# Reading the interface of a minibinder against a GrpB family protein

The surface that our binder covers on this bacterial GrpB family protein is assembled from loops, helices and strands. It mixes arginines, lysines and acidic residues with aromatic and aliphatic side chains.

Target sequence: MSEEKQVRIIEVVPHNPRWKIGYEKEANKIYNIMQKEVIKIYHIGSTSIEGIYAKPIIDILVEVKDISNVDNYNEEMKSLGYIPKGEYGIRGRRFFLKGLYDRTHHVHIFEKGDSEIERHINFRDYMIEHKEEAKQYEELKKELALKFRYDIDSYCIGKDSFIKKIDEKAKIWAEEK

Starting minibinder, 76 residues: QPDPHAKESPDEHRERMSKMLLRLIEIKRENGALPEAEARRRVRENFKLLSPNAFAFAVDFLTDGDFDGFYPGYYH

The two are predicted to dock like this:
């Protein structure tokens, strides 16, 4: 039995310019499902930050008018290969994942006005503009990927304090622009 | 069942979720992925006053979920 099919394998790889194309294609499919609710769709997470290593999982943020209506689209999202996860621990979110051990996409849906929207966008934009800190994040992720190759939970926890620091800086930075 | 924590501040919610998640990770490390019935028992044993959504999340985490989907919403 292959252990690789039963657990997540953490691989952190160089930035791939085709990730933007993959994001755009998937965002269009999601838009076609939910267009009545969709205000805007964003590419977020590490695959949206040019020049840094990332897990090859495309994170998509969807801003909608009314989060309670999103549940009406769960079957259509399933037809695209997504698994609906509800809030999955974040109040006011709808979370969808594509792939289990072979994860390819995460979709995070928030209602207009939710502070999570700005937090994700500010983090992305801050890291794009602050190459030294982006490099520090990349080095941390590489270290964690080697240490926790088969332990996605520990990999994610290991990033926690760094991400919290950046979120604070990004918020202040964005307010100053 | 109503959410017993509906009046939490965002910071209070994050702290409570962090504590729950750390405990869930310990259970998962000690036991591996659990069958659903066992996961339900472990969640009831270890956590009180969970909303239906928090309970479902905890059970999912112990069966075949992972922290990755949780953290992009909070931690990237």
């Amino acid at each position: 039995m292959s252990e690789e099919k039963q657990v997540r394998i953490i691989e952190v790889v160089p930035h791939n310019p085709r990730w933007k194309i993959g994001y755009e294609k998937e965002a269009n499919k999601i838009y076609n499902i939910m267009q009545k609710e969709v205000i805007k769709i964003y590419h977020i997470g590490s695959t949206s930050i040019e020049g840094i290593y990332a897990k090859p999982i495309i994170d998509i943020l969807v801003e909608v008018k009314d989060i309670s209506n999103v549940d009406n689209y769960n079957e259509e999202m399933k037809s695209l290969g997504y698994i609906p996860k509800g809030e999955y621990g974040i109040r006011g979110r709808r979370f969808f994942l594509k792939g289990l051990y072979d994860r390819t996409h995460h979709v995070h849906i928030f209602e207009k006005g939710d502070s999570e929207i700005e937090r994700h966008i500010n983090f992305r934009d801050y890291m794009i503009e602050h190459k030294e800190e982006a490099k520090q994040y990349e080095e941390l992720k590489k270290e964690l990927a080697l240490k926790f190759r088969y332990d996605i939970d520990s990999y994610c926890i290991g990033k926690d304090s760094f991400i919290k620091k950046i979120d604070e800086k990004a918020k202040i930075w964005a307010e100053e622009k | 069942q109503p959410d017993p924590h509906a009046k939490e501040s965002p910071d209070e919610h994050r702290e409570r979720m962090s504590k729950m998640l750390l405990r869930l990770i310990e259970i998962k490390r000690e036991n591996g992925a659990l069958p659903e019935a066992e996961a339900r028992r472990r969640v009831r044993e270890n956590f009180k006053l969970l909303s239906p959504n928090a309970f479902a999340f905890a059970v999912d985490f112990l069966t075949d979920g992972d922290f990755d989907g949780f953290y992009p919403g909070y931690y990237h």

Every structure and every effect on binding described here comes from computation rather than measurement. Each variant is compared with the parent, the best design up to that point.

## F to Y at position 57, Y to K at position 74

What happens if helix 3 gains a hydroxyl while helix 4 trades a ring for a charge?

Result: Computed binding goes down. Binder Y57 rests against target Y88 as phenylalanine did, while K74 loses the tyrosine's faint contact with target D160. Either mutation could be responsible, and neither is kept.

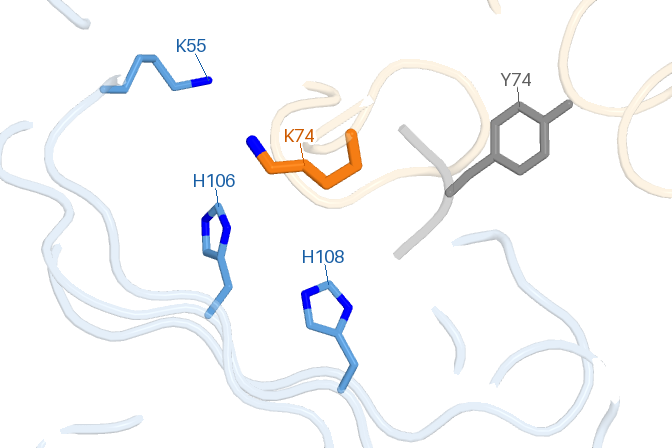
Y to K at position 74 near target K55, H106 and H108, with the old side chain gray, the new orange and target residues blue. Throughout, dashed lines are the polar contacts of just the one model drawn; the text follows the consensus of the predictions, so the two can differ.

## F to W at position 57

Does a larger ring in helix 3 matter?

Result: The mutation is predicted to be neutral. Tryptophan keeps the contact with target Y88 and also reaches G89, so there seems to be room for it. The parent retains phenylalanine.

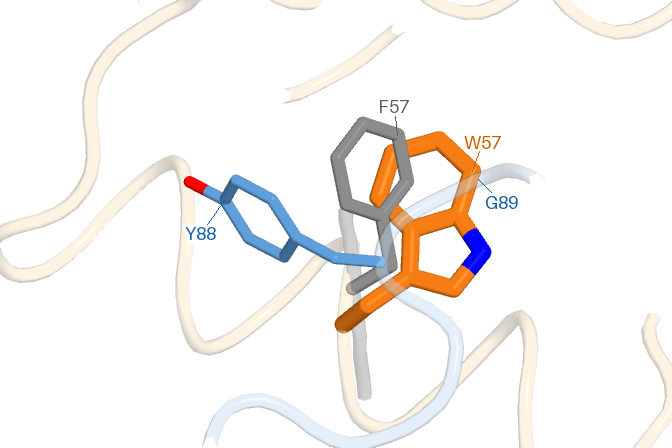
F to W at position 57, beside target Y88 and G89.

## N to A at position 53

What if an amide in helix 3 gives way to a methyl group?

Result: Predicted affinity is higher, and this variant becomes the parent. Both side chains only graze target E87, and binder H76 loses backbone hydrogen bonds to target Y137 and K159, so contacts do not explain the gain. Alanine's preference for helices may contribute.

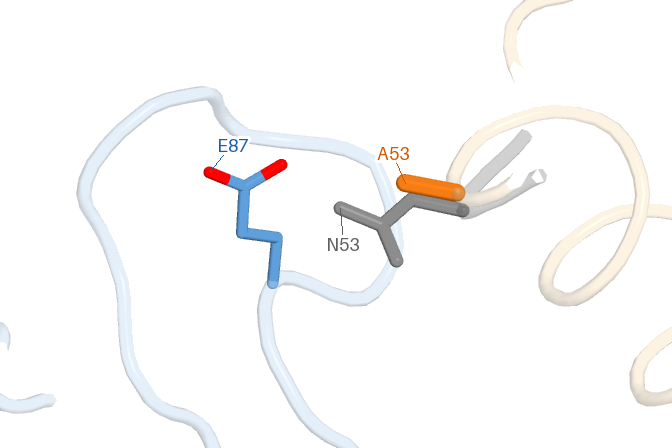
N to A at position 53, with target E87.

## R to W at position 16, D to M at position 68

Suppose two charged residues, in helices 1 and 4, become hydrophobic. What follows?

Result: The modelled interface deteriorates, and the parent stands. Tryptophan removes a positive charge near target R91 but finds no steady partner. Methionine gives up salt bridges to target R8 and K55, instead lying against Y88 and L97 and hydrogen bonding through its backbone to R8 and R103. The binder also shifts, further blurring the cause.

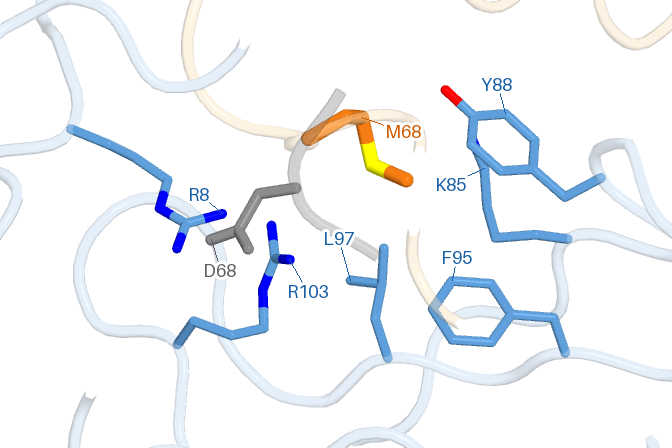
D to M at position 68, among target R8, Y88, L97 and R103.

## F to A at position 67, Y to S at position 75

How does the binder respond to losing rings from helix 4 and its tail?

Result: Computed binding goes up sharply, and both mutations are carried forward. Binder A67 preserves the backbone hydrogen bond to target D153 and the contacts with D153 and C156, but no longer reaches I157. Position 75 exchanges a glancing contact with target R119 for one with D59. Less bulk may let this segment settle better, though neither mutation can be credited alone.

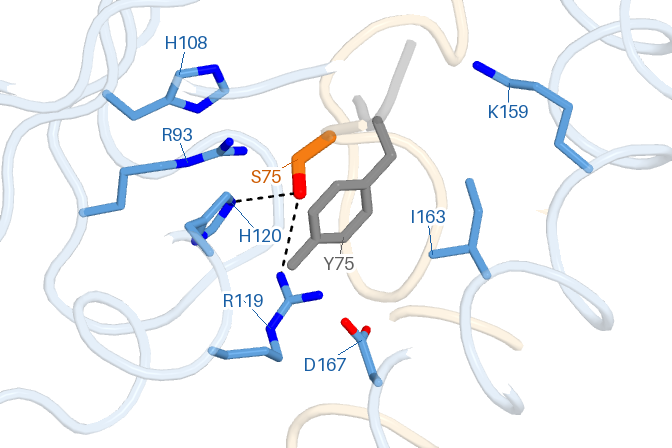
Y to S at position 75, with target R119, H120 and I163.

## Y to W at position 71

What does enlarging a ring in helix 4 do?

Result: Predicted affinity is about the same, so tyrosine stays. Tryptophan holds on to target I90 and lets go of R119. Elsewhere, binder M17 and P72 gain contacts with target G89 and I90, respectively, without net benefit.

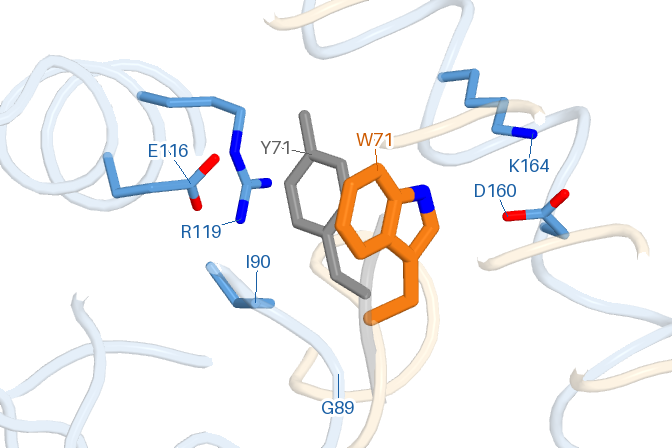
Y to W at position 71, near target I90 and R119.

## P to A at position 72

Does it matter whether helix 4 contains proline?

Result: The mutation is expected to help, and it joins the parent. Proline lay against target K164, whereas alanine meets H106. Binder M17 and F57 also gain contact with target G89, although some other packing is lost. Replacing proline restores a backbone NH and may let the helix sit more comfortably.

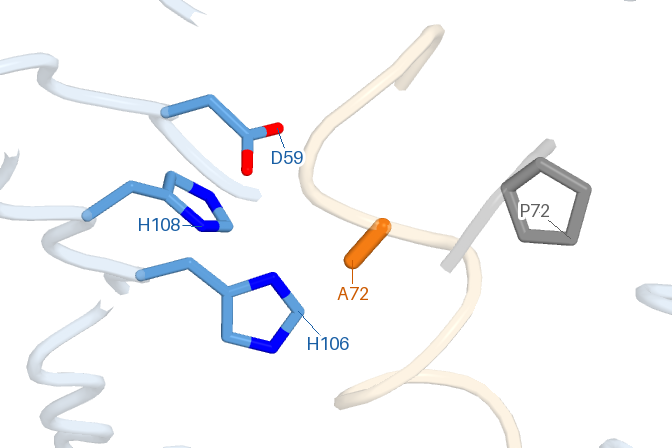
P to A at position 72, with target D59, H106 and H108.

## D to E at position 60

What if an acid in helix 3 grows by one carbon?

Result: Predicted affinity is lower, and aspartate remains. Glutamate still forms a salt bridge with target K85 but loses the close fit against K85 and Y88, while binder D64 loses its own bridge to that lysine. Charge alone seems insufficient here.

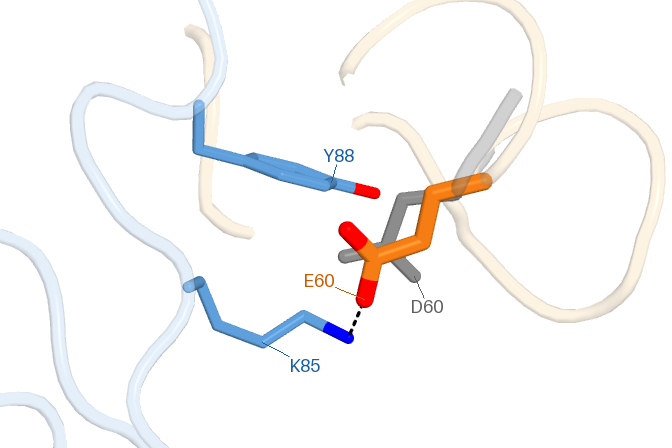
D to E at position 60, beside target K85 and Y88.

## M to Q at position 17, D to S at position 60

How do uncharged polar residues fare in helices 1 and 3?

Result: Computed binding holds steady, and the parent is unchanged. Glutamine replaces packing against target G89 with a hydrogen bond to its backbone. Serine hydrogen bonds to target K85 in place of aspartate's salt bridge and packing. That bridge may be dispensable, or the mutations may offset each other.

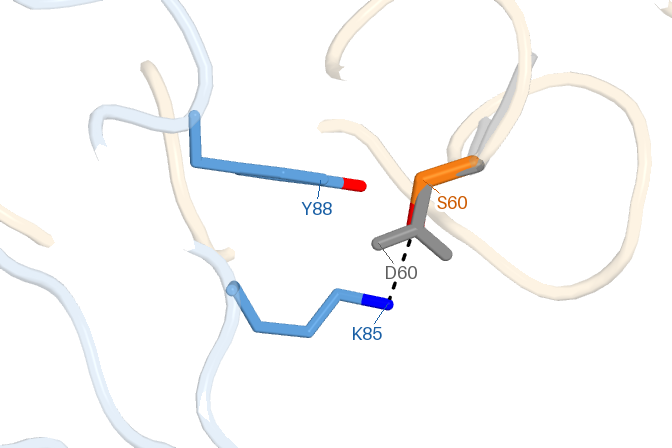
D to S at position 60, with target K85 and Y88.

## D to E at position 68

What about lengthening an acid in helix 4?

Result: This change is predicted to be neutral and is not adopted. Glutamate retains salt bridges to target R8, K55 and R103, along with packing against H106, I152 and C156. These flexible basic side chains apparently accommodate either length.

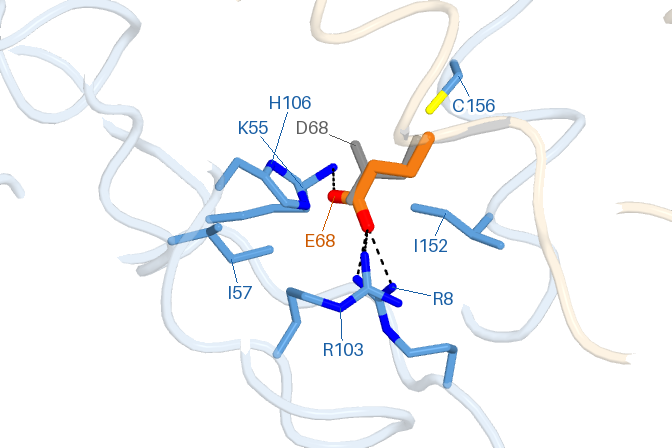
D to E at position 68, among target R8, K55 and R103.

## M to V at position 17, F to E at position 57

What comes of a branched residue in helix 1 and a new acid in helix 3?

Result: The pair is expected to hurt and is set aside. Valine touches target G89 as methionine did. Glutamate replaces the ring's packing against target Y88 and G89 with hydrogen bonds to the backbone of E87 and Y88. Those bonds may not repay the lost packing, though valine could share the blame.

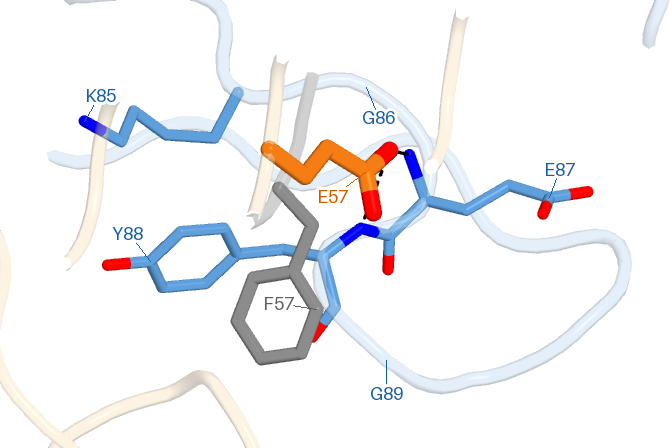
F to E at position 57, beside target E87, Y88 and G89.

## D to Y at position 66, G to T at position 73

What if a loop acid becomes aromatic and a glycine in helix 4 acquires a side chain?

Result: The modelled interface deteriorates, so neither is kept. Tyrosine maintains the backbone hydrogen bond to target Y88 but forfeits salt bridges to R8 and R103. Threonine reaches target F123 and I163, and its backbone bonds to Y137 instead of H120. Lost charge pairing is one plausible cause.

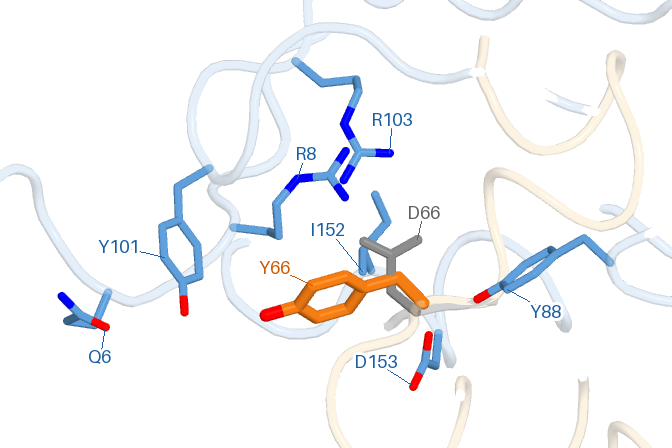
D to Y at position 66, near target R8, Y88, R103 and I152.

## D to E at position 68, H to Q at position 76

Does a terminal glutamine alter the picture for the longer acid?

Result: Predicted affinity is essentially unchanged, and the parent stays. Binder E68 again keeps its salt bridges. Glutamine preserves the backbone bond to target S46 and adds contacts with G45, D59 and Y137, while binder H13 loses its hydrogen bond to target R91. New contacts need not add up to a gain.

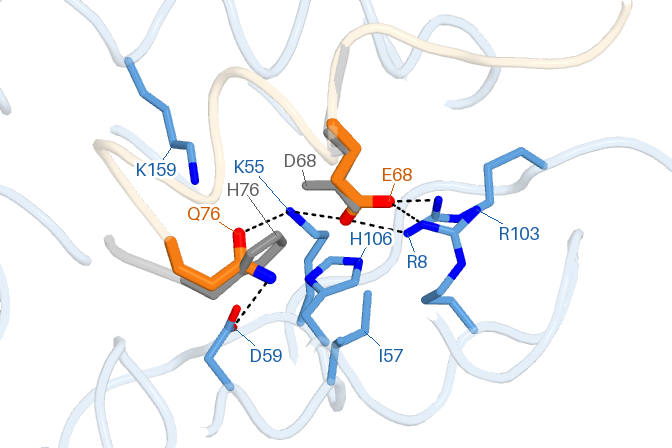
H to Q at position 76 and D to E at position 68, with target R8, K55, D59 and R103.

## F to V at position 57, G to S at position 73

What happens when one residue shrinks in helix 3 and another grows in helix 4?

Result: Computed binding goes down, and both are dropped. Valine reaches target Y88 but no longer G89, and serine loses glycine's backbone hydrogen bond to target H120. Either loss could matter.

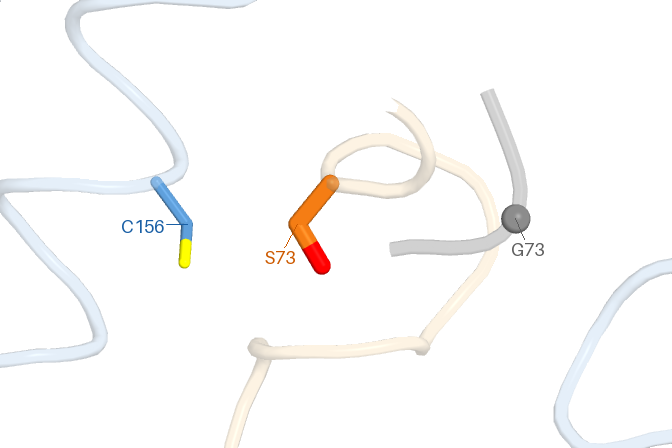
G to S at position 73, with target C156.

## F to V at position 57

And what does valine do alone?

Result: It is predicted to be deleterious, so phenylalanine remains. Contact with target G89 again disappears, as does the packing of binder D60 against target K85 and Y88. A broad ring may both cover this target loop and support neighboring contacts.

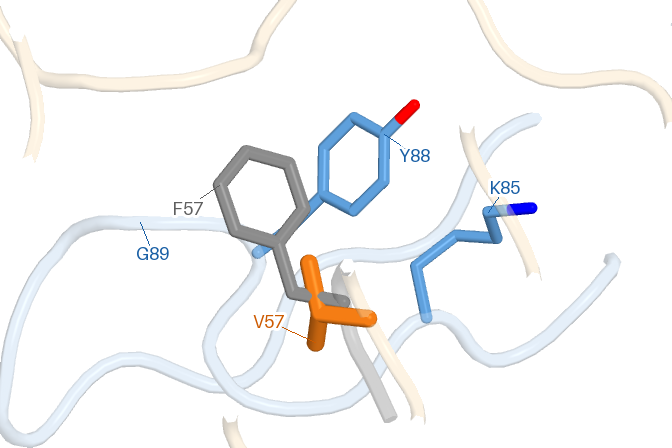
F to V at position 57, beside target K85, Y88 and G89.

## D to P at position 68

How does proline fare near the start of helix 4?

Result: Predicted affinity is far lower, and the parent stands. Proline still nestles against target I152 and C156, but loses H106 and the salt bridges to R8, K55 and R103. Since glutamate is tolerated, the missing charge is the likely cause, perhaps compounded by proline's backbone constraints.

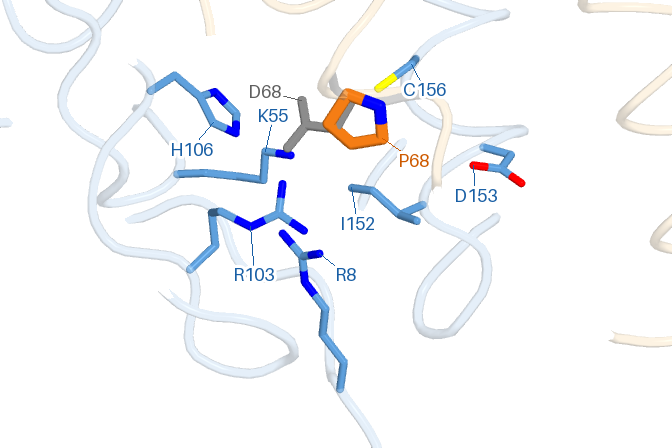
D to P at position 68, among target R8, K55, R103, I152 and C156.

## A to G at position 58, A to S at position 72

What if one alanine loses its methyl group and another gains a hydroxyl?

Result: The modelled interface fares about the same, and both alanines stay. Position 58, in helix 3, has no lasting target contact either way. Serine in helix 4 adds hydrogen bonds to target H106 and H108, while binder E8 loses its salt bridge and H13 its hydrogen bond to target R91. These effects may cancel.

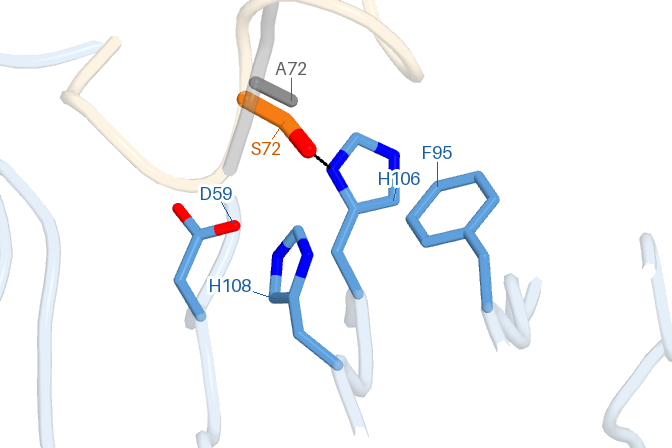
A to S at position 72, near target H106 and H108.

## D to W at position 60, F to R at position 61

What follows from placing tryptophan and arginine side by side in helix 3?

Result: Computed binding goes down steeply, and neither is kept. Tryptophan adds contact with target L100 but cannot form aspartate's salt bridge to K85, and binder D64 loses its bridge too. Arginine pairs with target D153, which phenylalanine only brushed, while binder K28 loses that pairing. The new bridge may merely displace an existing one.

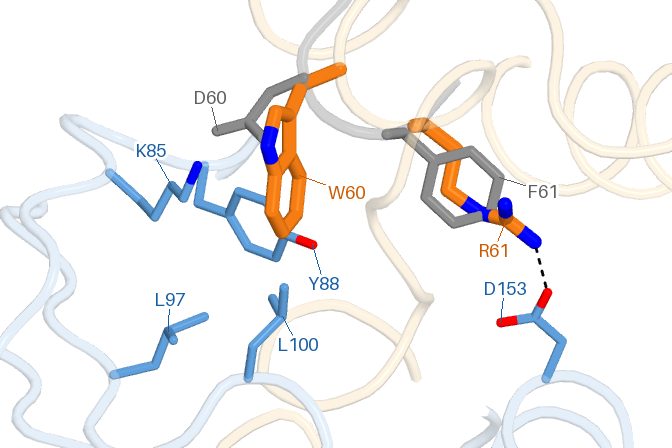
D to W at position 60 and F to R at position 61, with target K85, Y88, L100 and D153.

## What this target wants from a binder

The best design carries N to A at position 53, F to A at position 67, P to A at position 72 and Y to S at position 75. Its predicted affinity is far higher than the starting design's.

Final sequence: QPDPHAKESPDEHRERMSKMLLRLIEIKRENGALPEAEARRRVRENFKLLSPAAFAFAVDFLTDGDADGFYAGYSH

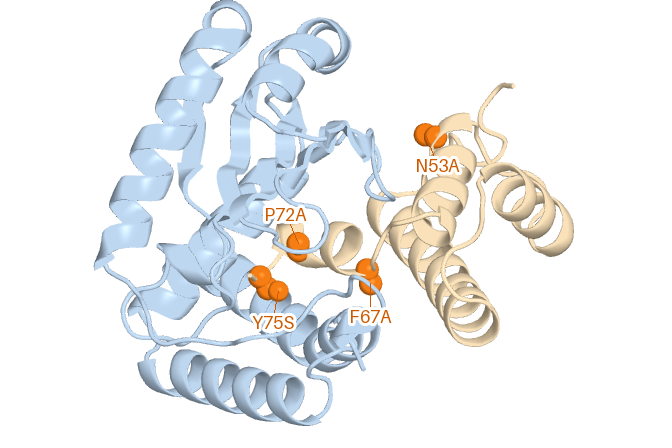
The final complex, with the target pale blue, the binder pale orange and mutated side chains as orange spheres.

The predictions favor an acid, aspartate or glutamate, at binder position 68, facing target R8, K55 and R103. They also favor phenylalanine or tryptophan at position 57, over target Y88 and G89, and aspartate over glutamate at position 60, beside target K85. Binder D66 and G73 look worth keeping, though that evidence comes from paired mutations. Around this core, binder D3 and E8 pair with target R91, and binder K28 and R29 with target D153 and D151.

Elsewhere, the predictions favor small residues: alanine at binder positions 53 and 72, and A67 together with S75. They disfavor proline at 68 or 72, valine at 57, and W60 combined with R61. Across these variants, trading established salt bridges for hydrophobic bulk goes with lower predicted affinity.